# Editing a nanobody against an ArsR-family regulator

The target is an ArsR-family transcriptional regulator from Micrococcales, possibly one domain of it: MDESFDGAKIYRVLANDTRREILELLREPLKHFDNDKYLGYGLAIEGGICVQDIQRSLNISQSVASTYLKSMQDAGLLLSYRAGRWTYYRRDEKGIGAFSDWVRKTL

The starting binder is a nanobody (VHH): EVQLVESGGRLVRTGGSLRLSCAASGFTSSIHVMGWFRQAPGKEREVVAAILLSNGIAWHADFVKGRFTISRDNAKNTVYLQMNSLKPEDTAVYYCAALREDFLIILPENYDYWGQGTQVTVSS

The site spans the target's Gly42–Ala44 loop, flanking helical residues such as Leu39 and Glu46, and strands bearing Tyr81 and Arg90. The nanobody meets it with two binding loops, CDR2 and CDR3. Numbering runs sequentially along each chain and follows no antibody scheme.

Every structure and outcome here comes from prediction, and none has been measured. In each round, a script edits the current lead, the best design so far.

## Round 1: I106L

In CDR3, Ile106 rests against target Gly42, and their backbones share a hydrogen bond. Leucine is predicted to be deleterious. The variant cannot be placed reliably, so contacts offer no explanation.

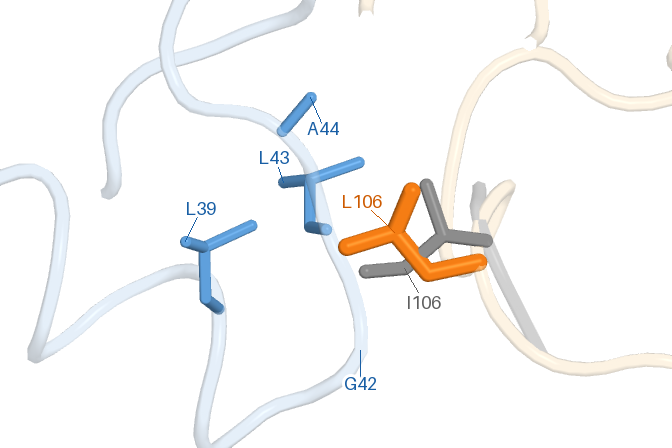
I106L is overlaid on the earlier pose, with the old side chain gray, the new one orange, and target Leu39, Gly42, Leu43 and Ala44 blue. Dashes in these pictures mark polar contacts in a single prediction; some don't hold up in repeat predictions, and the text doesn't count them.

## Round 2: F103Y

CDR3's Phe103 lies across a broad target patch including Gly47, Gly48, Tyr81 and Arg90. Tyrosine is predicted to be deleterious. Its pose is uncertain, though the added hydroxyl may be hard to accommodate at the ring's tip.

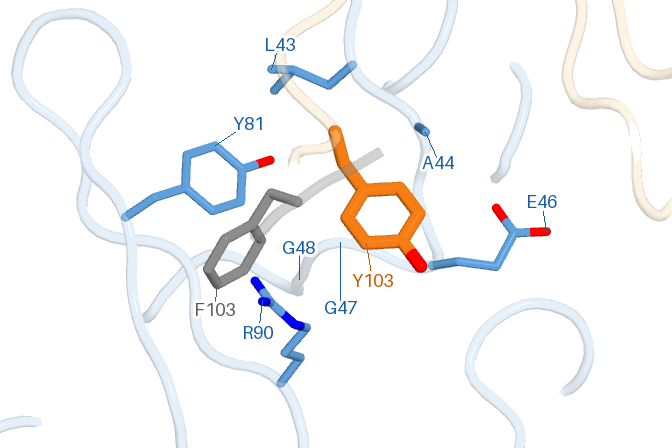
F103Y is shown with target residues including Gly47, Gly48, Tyr81 and Arg90.

## Round 3: E101Y

Glu101 in CDR3 touches target Tyr81. Replacing it with tyrosine is predicted to be deleterious. No dependable complex emerges, leaving it unclear whether added bulk or lost charge matters.

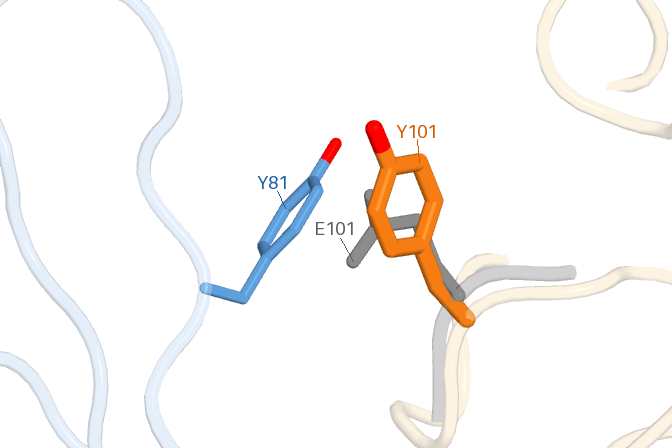
E101Y appears beside target Tyr81.

## Round 4: D102L

CDR3's Asp102 holds target Arg90 through a salt bridge and a backbone hydrogen bond. The edit is predicted to be deleterious. The new geometry is unresolved, but leucine cannot pair with a positive charge, a plausible cost.

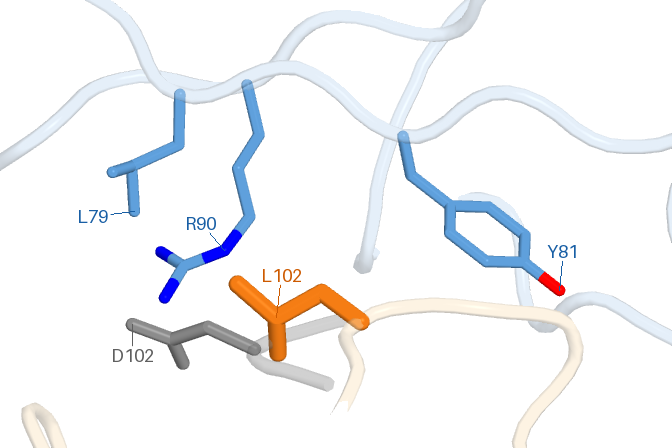
D102L is laid onto the earlier pose near target Leu79, Tyr81 and Arg90.

## Round 5: L104I and L107Y

In CDR3, Leu104 contacts target Ala44 and hydrogen-bonds with it backbone to backbone, while Leu107 meets target Gly42. Together, the edits are predicted to be deleterious, and the starting design remains the current lead. There is no trustworthy pose, and neither edit can be singled out.

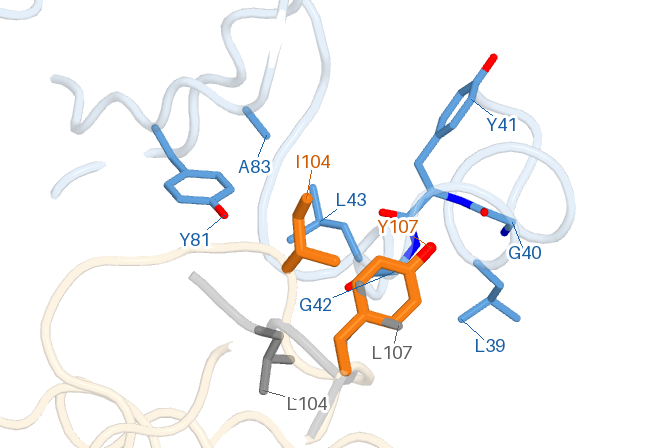
L104I and L107Y are overlaid on the earlier pose near target Leu39 through Leu43, Tyr81 and Ala83.

## Round 6: N55D

Asn55 in CDR2 only grazes target Arg90 and Glu93. Aspartate is predicted to be strongly beneficial, and this variant becomes the current lead.

Asp55 forms a salt bridge with target Arg90, so the gain probably comes from adding a complementary charge with little change in shape. Binder Phe103 and Ile106 also gain contact with target Leu43, while Phe103 leaves target Leu79, Ser80 and Tyr89.

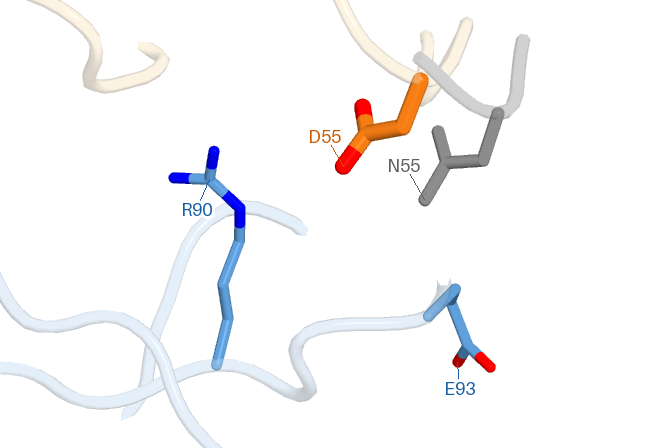
N55D is shown with target Arg90 and Glu93.

## Round 7: F103V

Binder Phe103 now touches target Leu43, Gly47, Gly48, Tyr81 and Tyr88. Valine is predicted to be neutral and is not kept. Only the Tyr81 contact survives, suggesting that the ring contributes less than its broad footprint implies.

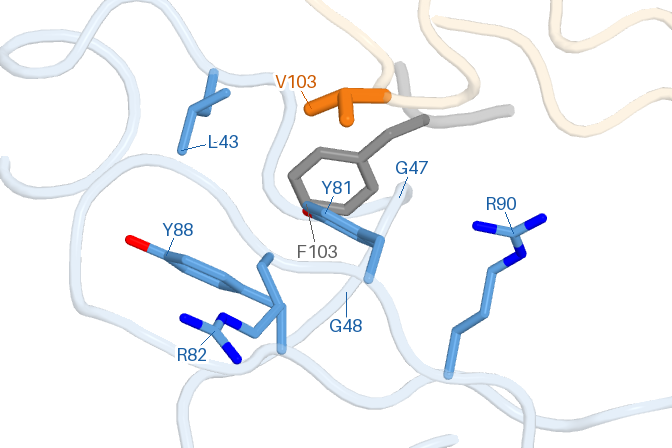
F103V appears among target residues including Leu43, Gly47, Gly48, Tyr81 and Tyr88.

## Round 8: I105S

CDR3's Ile105 sits at the fringe of target Gly42, Leu43 and Tyr81. Serine is predicted to be beneficial and joins N55D in the current lead.

Ser105 just brushes target Gly42. Binder Phe103 trades target Gly47 and Gly48 for Ala83, binder Ile106 reaches target Leu39, and binder Glu101 leaves target Tyr81. A small polar residue may suit this lightly engaged position and let the loop settle differently.

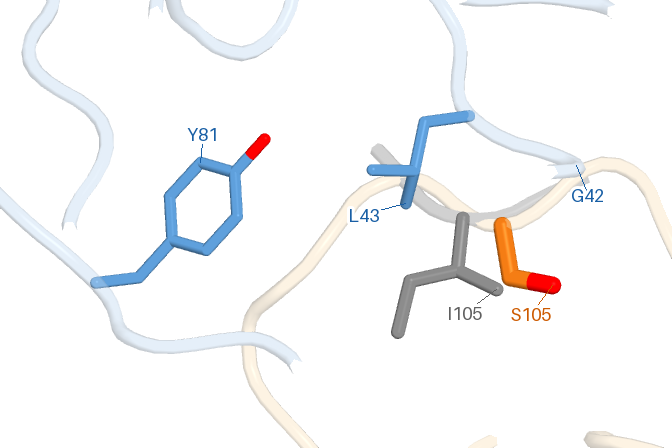
I105S is shown near target Gly42, Leu43 and Tyr81.

## Round 9: I57Y

Ile57 in CDR2 leans against target Glu46. Tyrosine here is predicted to be strongly deleterious. No reliable arrangement results, perhaps because the ring needs more room than this spot offers.

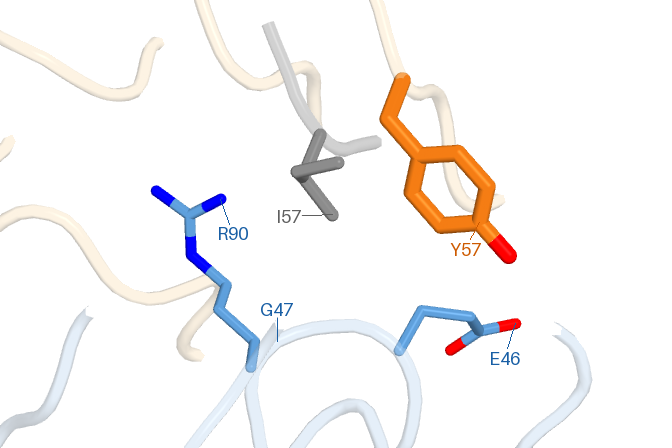
I57Y appears with target Glu46, Gly47 and Arg90.

## Round 10: L107N

Binder Leu107 lies against target Gly42. The switch to asparagine is predicted to be neutral, so leucine stays. Asn107 scarcely reaches that glycine, while binder Ile106 picks up target Leu43. A hydrophobic side chain at 107 seems dispensable.

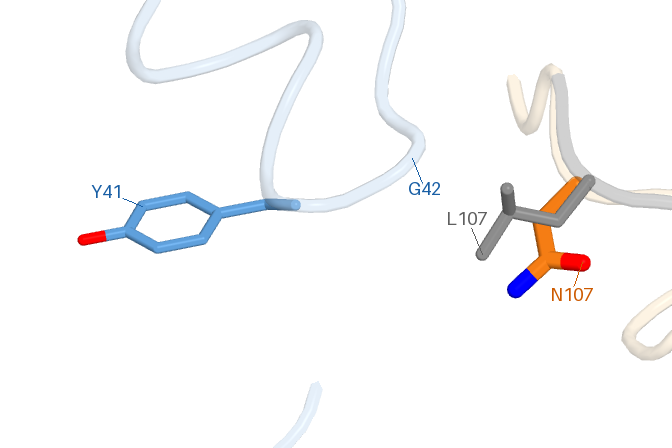
L107N is shown beside target Tyr41 and Gly42.

## Round 11: L104A

Binder Leu104 now contacts target Ala44 and Gly47, with its backbone still bonded to Ala44. Trimming it to alanine is predicted to be deleterious.

Ala104 retains those interactions but may fill the space less well. CDR2 contacts also change: Trp59 exchanges target Leu39 for Glu46, and Ser54 gains a backbone hydrogen bond to target Lys94.

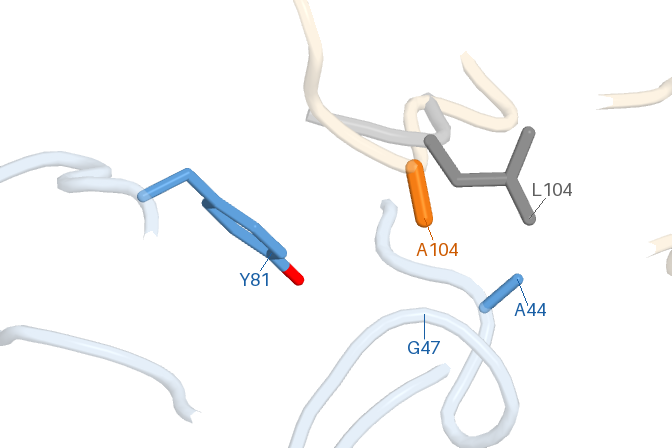
L104A appears with target Ala44, Gly47 and Tyr81.

## Round 12: A58G

Ala58 in CDR2 makes only glancing contact with target Glu46. Glycine is predicted to be neutral and is not carried forward. It is similarly peripheral, so the methyl group probably adds little.

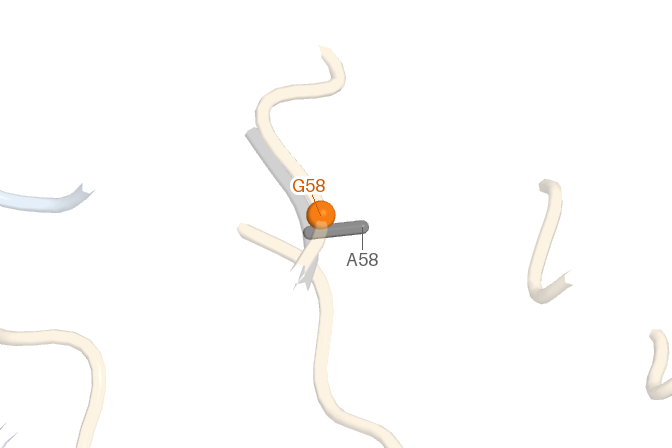
A58G is shown with no target residue close enough to draw.

## Round 13: L104F and L107Y

Binder Leu104 sits against target Ala44 and Gly47, and binder Leu107 against target Gly42. This pair of edits is predicted to be strongly deleterious.

Phe104 preserves the old contacts and backbone bond. Tyr107 touches target Tyr41 and Gly42 and hydrogen-bonds to the backbone of target Gly40, while binder Ile106 gains target Leu43. These contacts do not explain the setback, and neither edit is tested alone.

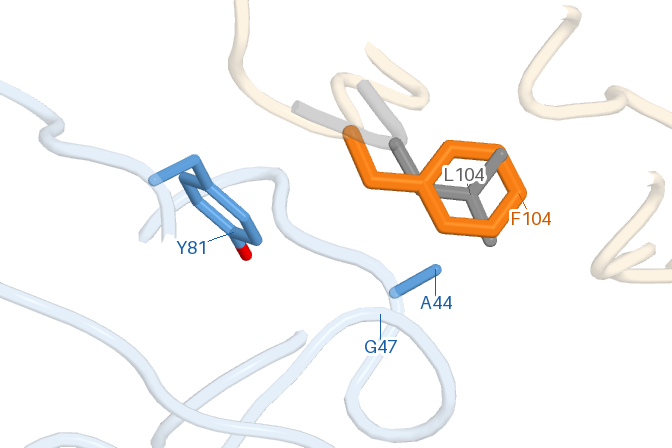
L104F is shown with target Ala44, Gly47 and Tyr81.

## Round 14: L107R

Arginine replaces binder Leu107, next to target Gly42. The result is predicted to be neutral, leaving the current lead unchanged. Arg107 keeps that contact and adds a hydrogen bond to target Gly40's backbone, and binder Ile106 again meets target Leu43. Competition from water may limit the new bond's value.

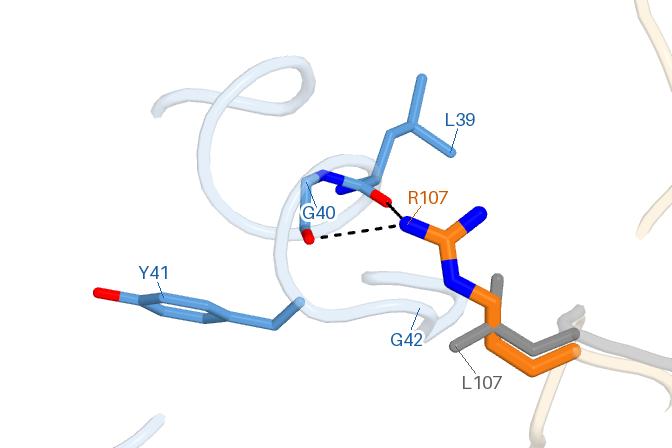
L107R appears alongside target Leu39, Gly40, Tyr41 and Gly42.

## Round 15: I106H

Binder Ile106 touches target Leu39 and Gly42, sharing a backbone hydrogen bond with the latter. Histidine is predicted to be strongly deleterious. The binder's placement becomes uncertain; a polar ring may be a poor match for this largely nonpolar patch.

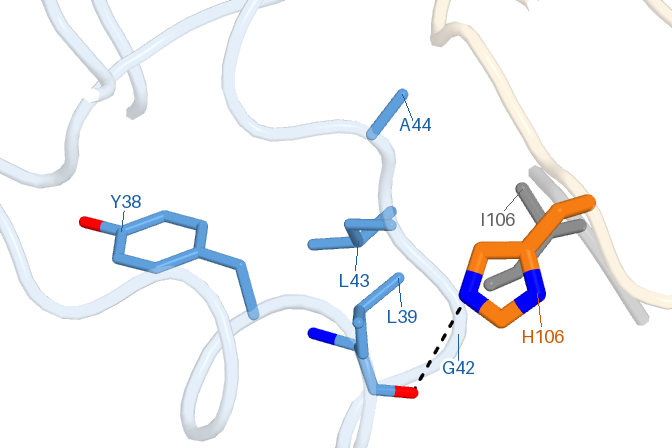
I106H is shown with target Tyr38, Leu39, Gly42, Leu43 and Ala44.

## Round 16: F103K and I106L

Binder Phe103 contacts target Leu43, Tyr81 and Ala83, while binder Ile106 contacts target Leu39 and Gly42. The combination is predicted to be strongly beneficial, and both edits enter the current lead.

Lys103 stays against target Leu43 and Tyr81, plausibly through its hydrocarbon stem. Leu106 keeps the backbone bond and lies along target Gly42, Leu43 and Ala44, possibly fitting that loop more closely. Neither edit can take sole credit. Since I106L alone is predicted to be deleterious in the starting design, its effect may depend on the surrounding sequence.

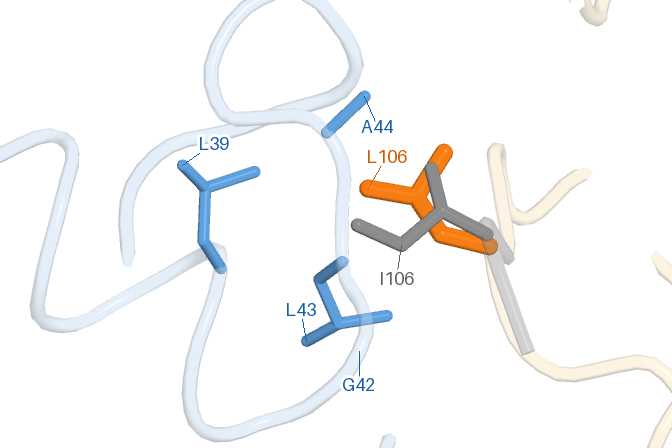
I106L appears with target Leu39, Gly42, Leu43 and Ala44.

## Round 17: W59D

Trp59 in CDR2 covers target Leu39 and Ala44. Aspartate is predicted to be strongly deleterious. Asp59 still touches Ala44 but loses Leu39 and brings a negative charge near target Glu46. Lost hydrophobic contact and charge repulsion probably both contribute.

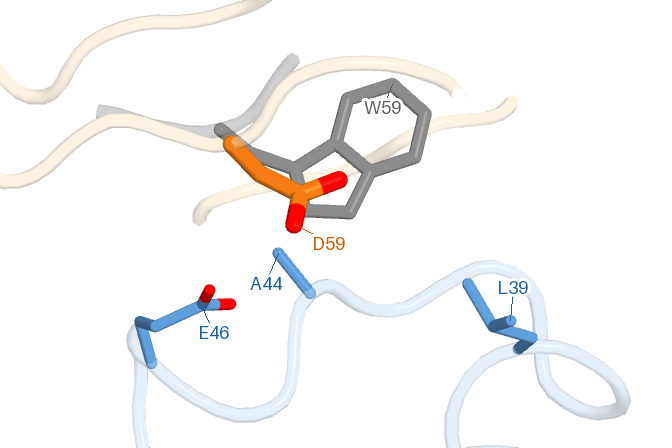
W59D is shown with target Leu39, Ala44 and Glu46.

## Round 18: S105L

Binder Ser105 lightly skirts target Gly42 and Leu43. Leucine is predicted to be strongly deleterious, so serine stays. No convincing pose is available, but serine's advantage over both isoleucine and leucine suggests that hydrophobic bulk is unwelcome here.

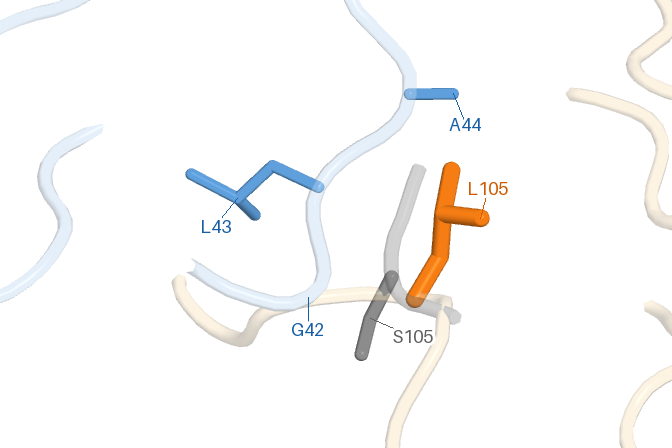
S105L is laid onto the earlier pose beside target Gly42, Leu43 and Ala44.

## The final design: N55D, F103K, I105S and I106L

The best design overall comes from round 16: EVQLVESGGRLVRTGGSLRLSCAASGFTSSIHVMGWFRQAPGKEREVVAAILLSDGIAWHADFVKGRFTISRDNAKNTVYLQMNSLKPEDTAVYYCAALREDKLSLLPENYDYWGQGTQVTVSS

It is predicted to be far better than the start, with a confidently modelled interface.

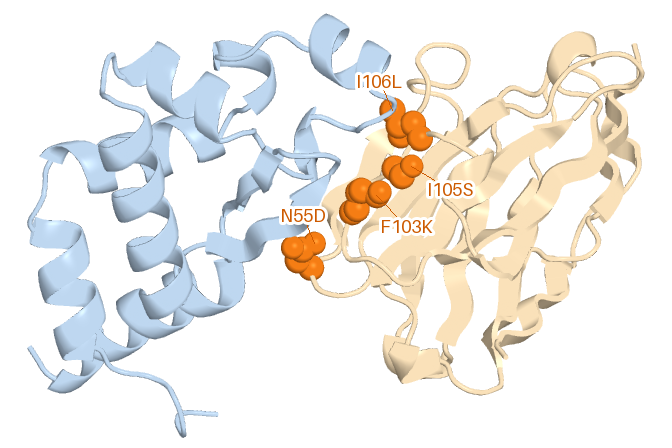
The whole final complex shows the target in pale blue, the binder in pale orange, and side chains that differ from the start as orange spheres.

## What this target wants

The predictions favor acidic residues at binder positions 55 and 102, both pairing with target Arg90, with binder Leu52 alongside. They also favor keeping CDR2's Ile57 against target Glu46, and its large, hydrophobic Trp59 over target Leu39 and Ala44.

In CDR3, positions 104 and 106 form backbone hydrogen bonds with the target's Gly42–Ala44 loop and do best with medium-sized aliphatic side chains. The favored combination is leucine at both, a small polar serine between them, and lysine at 103. Position 107 is more forgiving, accepting asparagine or arginine.

The predictions disfavor an acid at binder position 59, a hydrophobic replacement for Asp102, alanine at 104, hydrophobic bulk at 105, histidine at 106, and tyrosine at 57, 101 or 103. They also disfavor isoleucine or phenylalanine at 104 when paired with tyrosine at 107, even where the pair adds contacts.